# An antibody Fv on the helical face of ribosome-recycling factor

The surface covered by this antibody Fv consisted of two helical stretches and their connecting loop in ribosome-recycling factor from Pseudomonadota. Hydrophobic side chains lay there among many charged ones, most of them acidic.

Target sequence: MISMPALTEETRKGFTKQARDAAEDARVAVRNIRRDALSQLKDLVKEKEISEDEERRAADDVQKLTDKFVAEIEVSVKQKEADLMAV

Starting design: VH: QVELVQSGAEVKKPGESLKISCKGSGYKYILDYIGWVRQAPGKGLEWMGEISLLLLKTEYSPSFQGQVTISADKSISTAYLQWSSLKASDTAMYYCARMYGKYSPPRYWGQGTLVTVSS VL: DIALTQPASVSGSPGQSITISCTGTSSDVGLLNYVSWYQQHPGKAPKLMIYEVSRRASGVSNRFSGSKSGNTASLTISGLQAEDEADYYCSSRDSSLNYAVFGGGTKLTVL

This is the structural model for those sequences.
Amino acid sequence: MISMPALTEETRKGFTKQARDAAEDARVAVRNIRRDALSQLKDLVKEKEISEDEERRAADDVQKLTDKFVAEIEVSVKQKEADLMAV
Amino acid sequence: QVELVQSGAEVKKPGESLKISCKGSGYKYILDYIGWVRQAPGKGLEWMGEISLLLLKTEYSPSFQGQVTISADKSISTAYLQWSSLKASDTAMYYCARMYGKYSPPRYWGQGTLVTVSS
Amino acid sequence: DIALTQPASVSGSPGQSITISCTGTSSDVGLLNYVSWYQQHPGKAPKLMIYEVSRRASGVSNRFSGSKSGNTASLTISGLQAEDEADYYCSSRDSSLNYAVFGGGTKLTVL
Repeated sequence: MISMPALTEETRKGFTKQARDAAEDARVAVRNIRRDALSQLKDLVKEKEISEDEERRAADDVQKLTDKFVAEIEVSVKQKEADLMAV
Repeated sequence: QVELVQSGAEVKKPGESLKISCKGSGYKYILDYIGWVRQAPGKGLEWMGEISLLLLKTEYSPSFQGQVTISADKSISTAYLQWSSLKASDTAMYYCARMYGKYSPPRYWGQGTLVTVSS
Repeated sequence: DIALTQPASVSGSPGQSITISCTGTSSDVGLLNYVSWYQQHPGKAPKLMIYEVSRRASGVSNRFSGSKSGNTASLTISGLQAEDEADYYCSSRDSSLNYAVFGGGTKLTVL
């Protein structure tokens, strides 16, 4: 089968669901990365490679970076949903 | 042990492109930034910008925004500094440095890459 | 804009103490809470000596110390030795900006 003959409401709903599922997977991945980064910062303090103040500032930076990425995921999903609903 | 090894010296003509590299070893933490510093001959240090290896996001000092491209390939632990069209004023030593976070000091430094741009 | 001013040069004799200053503008008071200091020997990469005003980097001699008063940070080297002859840079990152700033550098000569 080369292609679907035409987009149906069911096909559009399917692609919309795929987009939402991919976005959720991405958000989960970002949360896991954030957790691992925060844990590594604690290890660096224990190793005396960084100060507790440096850890706190880096943790805030990690939070801001990951929040920005999640926001970008939301924008991308909304744009994809809009594209799918346009004829 | 963290080590940063930069690509070798470059001699180029104005208008040519160039991409220099900074390869790290001993990276065991995903929260790393690689910054780039320029030092013109006989002059002081200038911060150019950095890349977050966490999300591959870049930030540039205002003087360098639009003048260079900072990028990275996390799979080979390598950061890059790139010019699309070199000028004679780009003649300088370029250092890369590793930071544990955006507001952390550059702690480990590469050996430097001398870039000479002359006709 | 944001600038860190250092003396161009400073000198001292072996065994003495010297101090290198790093002065921000009056609007930069918070900037100096995170000052770091770098040593650079000729032809070599900079080396981190002090961060967060007064914390020594790993492996740095306790002859190096840092402090801050008002809008001026200071690097003090006690028991001056010949190998201390180098260029010294202060640096910090403005909390309102997304980039680091270096001072102009100070050449230390050991007489």

Residues are numbered sequentially along each chain, not by an antibody convention. All structures and outcomes came from a prediction model, and real binding may differ. Each mutant was made from the baseline, the best design up to that point, and compared with it. The starting design had no reliably predicted position on the target.

## The heavy-chain CDR-H3 and CDR-H2 loops

With heavy-chain Gly101 to Phe, the Fv was expected to be a much stronger binder, and this mutant became the baseline. It now took a defined position, with the new CDR-H3 ring against target Leu41, Ile50, Glu54 and Ala58. A side chain here probably filled space between the helices that glycine could not.

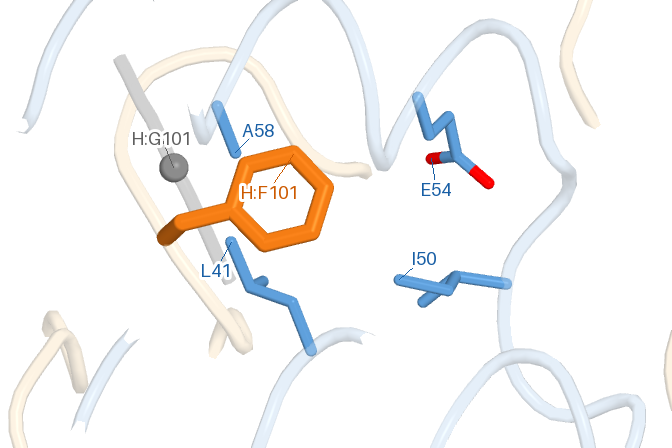
Heavy-chain Gly101 to Phe, with the old residue in gray, the new in orange, and target Leu41, Ile50, Glu54 and Ala58 in blue. Dashes in these pictures mark polar contacts in a single prediction; a bond that most other predictions lack is treated as absent in the text.

Heavy-chain Thr58 to Ala left the score essentially unchanged and was not kept. Neither residue at this CDR-H2 position touched the target consistently. Heavy-chain Phe101 lost its contact with target Leu41, at no evident cost.

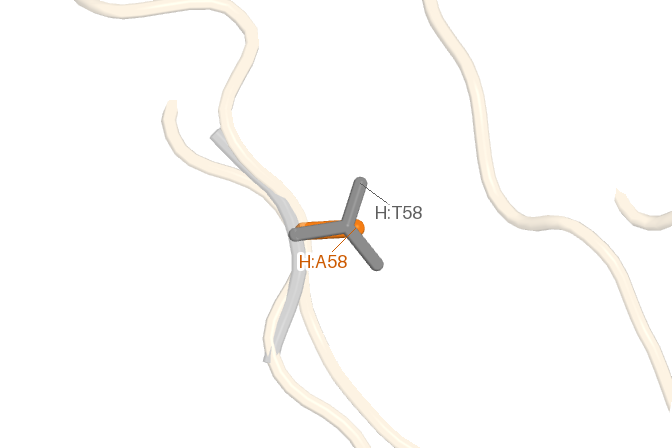
Heavy-chain Thr58 to Ala, with no target residue near enough to be drawn.

## The light-chain CDR-L1 and heavy-chain CDR-H1 loops

Light-chain Tyr34 to Arg scored about level with the baseline, which stayed in place. The CDR-L1 tyrosine had rested against target Arg57, whereas arginine put a second positive charge beside it. Tolerance of this normally repulsive pairing suggested that little depended on the position.

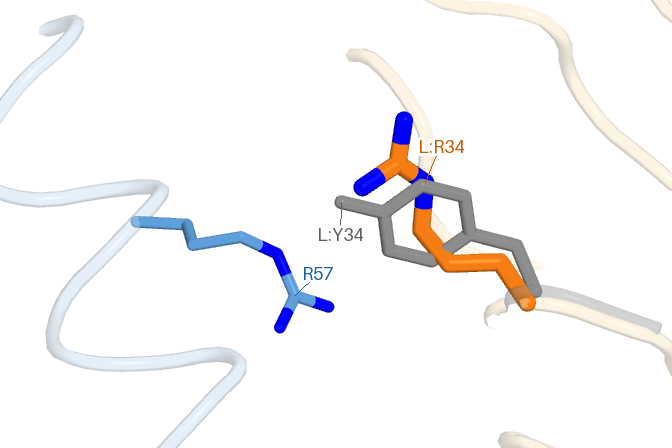
Light-chain Tyr34 to Arg, beside target Arg57.

Heavy-chain Leu31 to Trp was far inferior by the score and was discarded. In CDR-H1, leucine had fitted against the hydrophobic target residues Ala37, Leu41 and Val62. With tryptophan the Fv could no longer be placed reliably, perhaps because the rigid indole was too large for this patch.

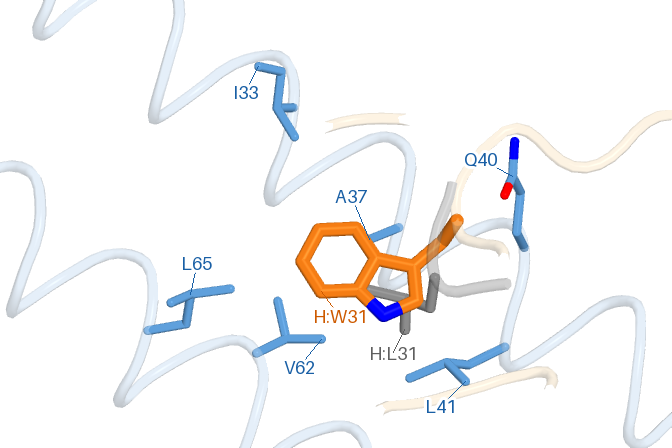
Heavy-chain Leu31 to Trp, among target Ile33, Ala37, Gln40, Leu41, Val62 and Leu65.

The neighboring mutation, heavy-chain Ile30 to Ala, was expected to give a much weaker binder and was dropped. Isoleucine had covered target Asp36, Ala37 and Gln40 while its backbone hydrogen-bonded to Gln40. Alanine offered the same backbone groups, yet no dependable complex emerged, which suggested that the side chain's fit mattered.

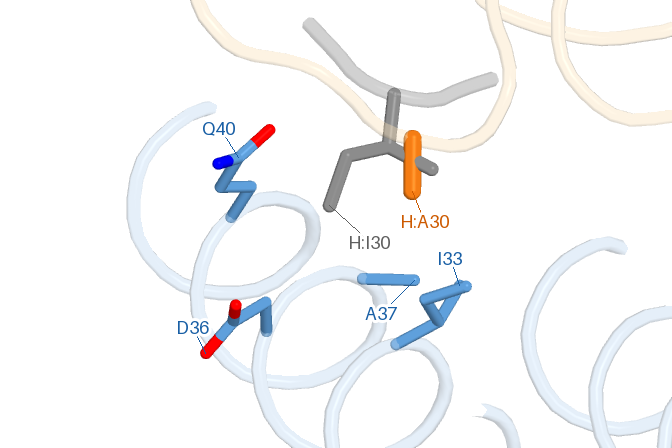
Heavy-chain Ile30 to Ala, facing target Ile33, Asp36, Ala37 and Gln40.

## The light-chain CDR-L2 loop

Light-chain Glu52 to Arg proved greatly inferior by the score, so glutamate stayed. It had formed a hydrogen bond to target Ser51 and a salt bridge to Arg57, despite lying close to the acidic Asp53 and Glu54. Arginine instead paired with target Glu54 and bonded to the backbone of Glu49, and the Fv shifted.

The heavy chain gained some contacts and lost others, including those of its Ile30 side chain with target Gln40 and its Leu31 with target Val62. Matching one nearby charge apparently did not repay the disturbance to the wider interface.

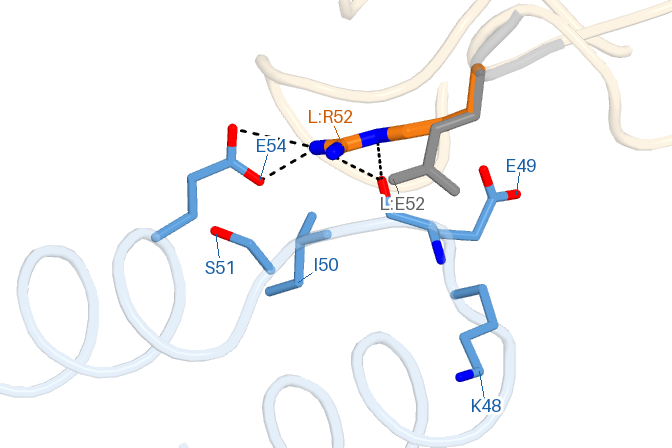
Light-chain Glu52 to Arg, with the old binder superposed on the new pose, near target Lys48, Glu49, Ile50, Ser51 and Glu54.

For light-chain Arg55 to Asn, predicted binding was much the same, and the baseline was retained. Arginine had leaned on target Ser51, which the shorter asparagine only grazed. That contact seemed to contribute little.

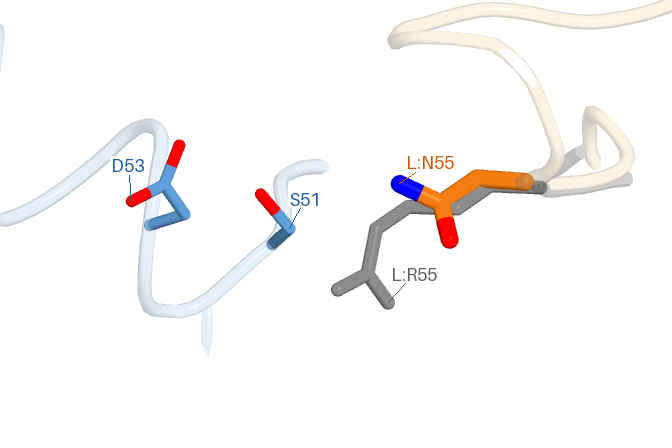
Light-chain Arg55 to Asn, near target Ser51 and Asp53.

## Around the target's connecting loop

Heavy-chain Phe101 to Lys was expected to be a far weaker binder and was set aside. The ring's contacts with target Leu41, Ile50, Glu54 and Ala58 gave way to an uncertain placement of the whole Fv. Although lysine might have paired with Glu54, its long, charged side chain was probably ill suited to this partly hydrophobic site.

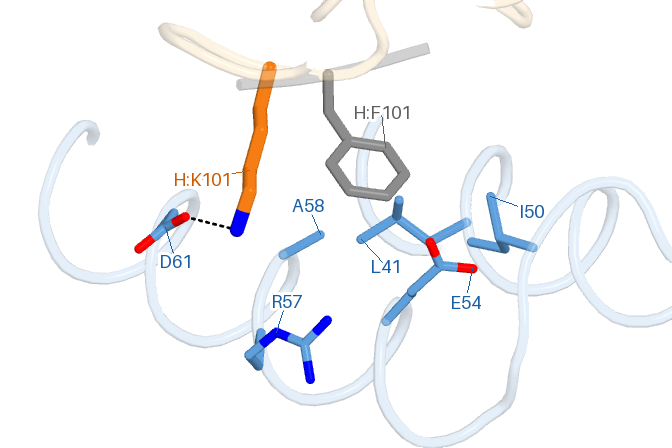
Heavy-chain Phe101 to Lys, with target Leu41, Ile50, Glu54, Arg57, Ala58 and Asp61.

Heavy-chain Tyr100 to Leu came out far inferior by the score and was not adopted. Tyrosine had lain across target Leu44, Glu49 and Ile50 and hydrogen-bonded to Glu49. Leucine yielded no well-defined complex, but because it removed both ring and hydroxyl, this mutant could not separate their roles.

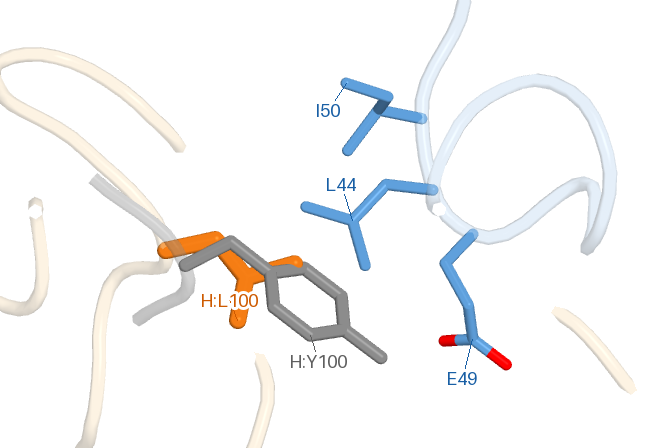
Heavy-chain Tyr100 to Leu, beside target Leu44, Glu49 and Ile50.

With light-chain Glu52 to Tyr, a much weaker binder was expected, and the baseline stood. The Fv had no reliable position once a neutral ring replaced the carboxylate that had engaged target Ser51 and Arg57. Together with the arginine mutant, this suggested a need for glutamate's polar contacts, its smaller size, or both.

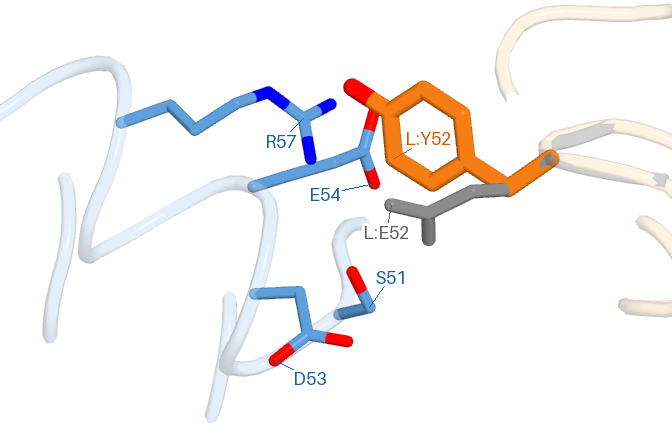
Light-chain Glu52 to Tyr, with the mutant superposed on the earlier design's pose, near target Ser51, Asp53, Glu54 and Arg57.

## CDR-H1 beside target Gln40 and Leu44

Heavy-chain Tyr29 to Phe was inferior by the score and was not carried forward. Phenylalanine kept tyrosine's contacts with target Gln40 and Leu44 and added Leu41, while heavy-chain Leu31 lost touch with that same leucine. The exchange may have been unfavorable, but the contacts gave no clear role for the missing hydroxyl.

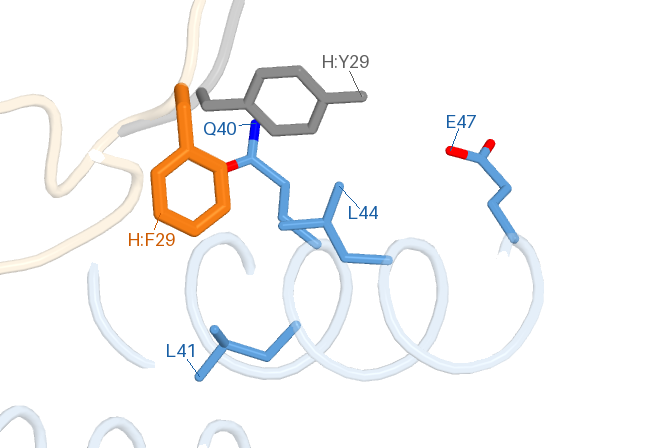
Heavy-chain Tyr29 to Phe, with target Gln40, Leu41, Leu44 and Glu47.

## Both chains at target Glu54

Light-chain Tyr51 to Asn was superior by the score and became the baseline. This framework tyrosine had pressed against target Glu54, whereas asparagine hydrogen-bonded to it, plausibly a better match for a carboxylate.

Changes elsewhere may also have counted. Light-chain Arg55 gained a hydrogen bond to the backbone of target Lys48, and heavy-chain Tyr27 took over from the backbone of heavy-chain Lys28 in bonding to target Gln40.

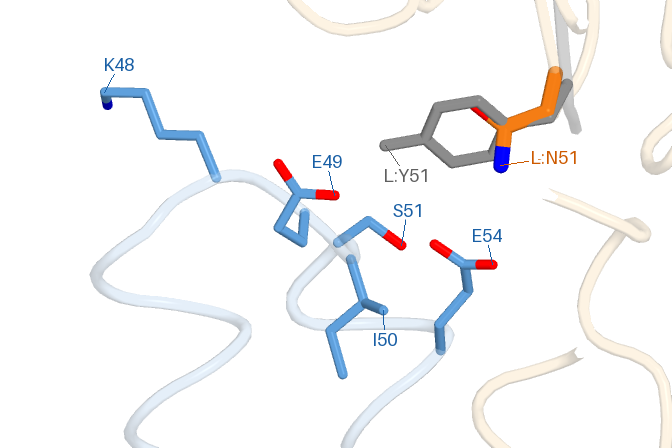
Light-chain Tyr51 to Asn, near target Lys48, Glu49, Ile50, Ser51 and Glu54.

Heavy-chain Phe101 to Asn was expected to be a stronger binder, and it joined light-chain Asn51 in the new baseline. Asparagine gave up the ring's contacts with target Leu41 and Ile50, stayed against Glu54 and Ala58, and added a hydrogen bond to Glu54. Heavy-chain Ser104 also bonded to that glutamate, and heavy-chain Tyr103 reached target Ala58.

In exchange, target Glu54 lost its bond to light-chain Asn51 and its packing against light-chain Glu52, and heavy-chain Arg107 released the backbone of target Glu49. Across glycine, phenylalanine, lysine and asparagine, the position appeared to favor an uncharged side chain that reached the helix, preferably one able to donate a hydrogen bond.

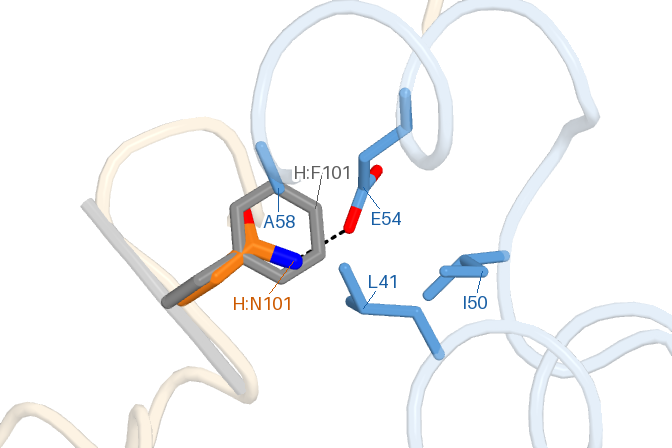
Heavy-chain Phe101 to Asn, with target Leu41, Ile50, Glu54 and Ala58.

## CDR-H3 over target Arg57 to Asp61

Heavy-chain Tyr103 to Gly was greatly inferior by the score and was discarded. Tyrosine had spanned target Arg57, Ala58 and Asp61, with a hydrogen bond to Asp61, whereas glycine made no lasting contact. Heavy-chain Arg107 regained its bond to the target Glu49 backbone, but heavy-chain Asn101 and Leu31 parted from target Glu54 and Ala37, respectively. The ring therefore seemed to support contacts beyond its own.

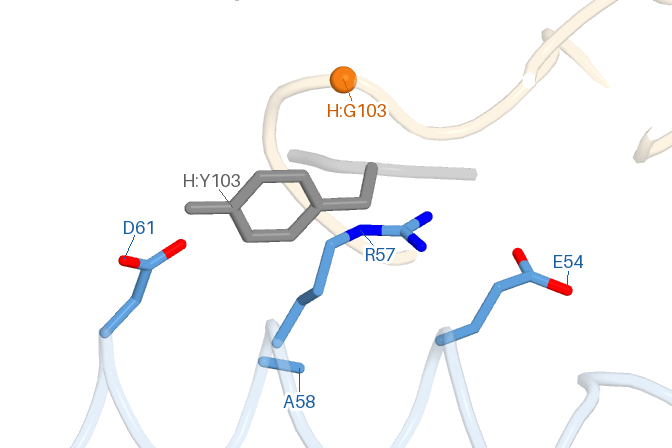
Heavy-chain Tyr103 to Gly, facing target Glu54, Arg57, Ala58 and Asp61.

Heavy-chain Tyr103 to Asp was expected to make a far weaker binder, so tyrosine remained. Aspartate bonded through its backbone to target Arg57 but set a negative charge beside Asp61. Heavy-chain Asn101 again lost its hydrogen bond, CDR-H1 lost some packing, and heavy-chain Lys57 approached the like-charged target Lys68. New polar contacts from heavy-chain Arg107 and Tyr108 did not compensate. Since glycine had also fared badly, the missing tyrosine was a likelier common cause than repulsion.

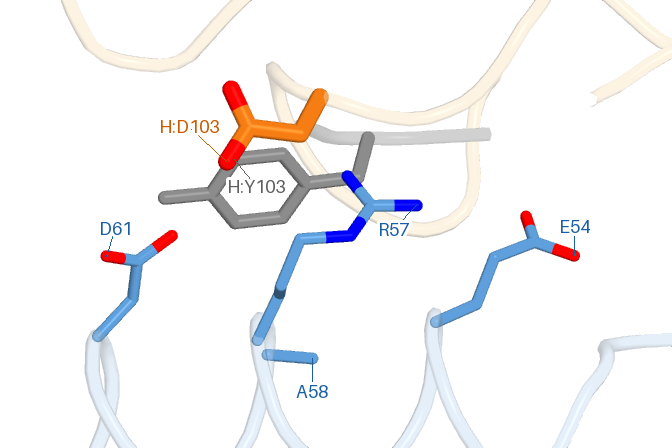
Heavy-chain Tyr103 to Asp, facing target Glu54, Arg57, Ala58 and Asp61.

## The heavy chain along target Ile33 to Ile50

Heavy-chain Ile30 to Trp gave a design far inferior by the score, which was not kept. Tryptophan touched target Ile33 and Asp36 but gave up Ala37 and Gln40, including the backbone hydrogen bond, and heavy-chain Leu31 lost target Val62. With alanine and tryptophan both disfavored, the site appeared to suit an intermediate size.

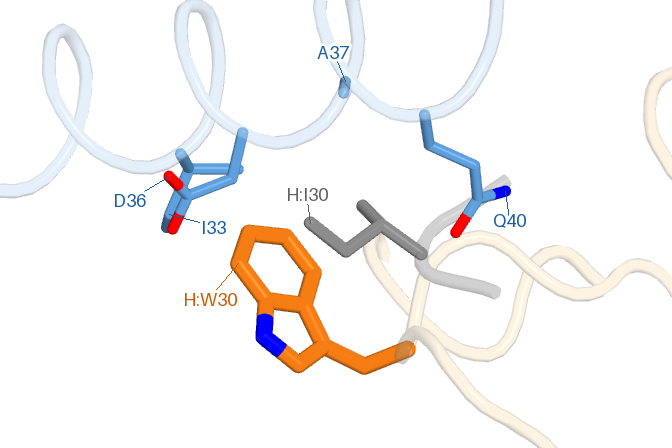
Heavy-chain Ile30 to Trp, with target Ile33, Asp36, Ala37 and Gln40.

With heavy-chain Tyr100 to Phe, the Fv was expected to be a much weaker binder, and the baseline held. A ring remained available for target Leu44, Glu49 and Ile50, yet no trustworthy complex was predicted. Phenylalanine and leucine both lacked the hydroxyl, which pointed to the importance of tyrosine's hydrogen bond to Glu49.

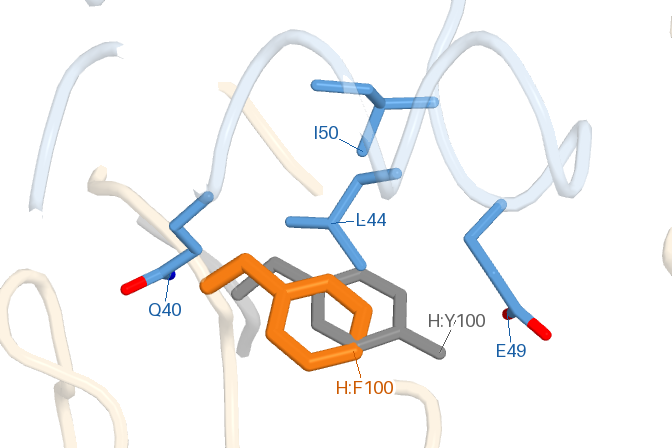
Heavy-chain Tyr100 to Phe, beside target Gln40, Leu44, Glu49 and Ile50.

## The interface as a whole

The best design combined light-chain Tyr51 to Asn with heavy-chain Gly101 to Asn, reached by way of phenylalanine. It was far superior to the start by the score, and its interface was predicted with confidence.

Final design: VH: QVELVQSGAEVKKPGESLKISCKGSGYKYILDYIGWVRQAPGKGLEWMGEISLLLLKTEYSPSFQGQVTISADKSISTAYLQWSSLKASDTAMYYCARMYNKYSPPRYWGQGTLVTVSS VL: DIALTQPASVSGSPGQSITISCTGTSSDVGLLNYVSWYQQHPGKAPKLMINEVSRRASGVSNRFSGSKSGNTASLTISGLQAEDEADYYCSSRDSSLNYAVFGGGTKLTVL

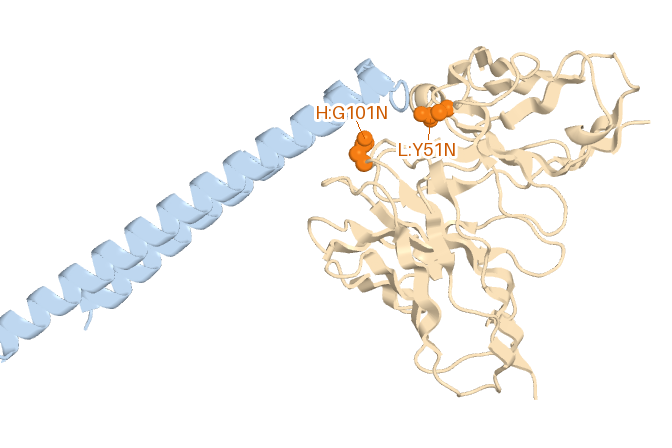
The whole final complex, with the target in pale blue, the binder in pale orange, and the side chains that differ from the start as orange spheres.

The predictions favored an interface carried mainly by two heavy-chain loops. In CDR-H1, they preferred the medium-sized aliphatic Ile30 and Leu31 around target Ala37, with tyrosine over phenylalanine at position 29. In CDR-H3, they preferred uncharged hydrogen-bond donors that also packed against the target's acidic residues: heavy-chain Tyr100 at target Glu49, Asn101 at Glu54 and Tyr103 at Asp61.

On the light chain, they favored Glu52, which retained its hydrogen bond to target Ser51, and asparagine at position 51, although its bond to target Glu54 did not persist. Light-chain positions 34 and 55 and heavy-chain position 58 each tolerated the one substitution tried.

By these predictions, the changes to avoid were tryptophan at heavy-chain position 30 or 31, a very small residue at 30 or 101, and replacement of the tyrosine at 100 or 103. Despite the acidic surface, positive charge was disfavored at heavy-chain position 101 and light-chain position 52, and every predicted gain came from a neutral side chain.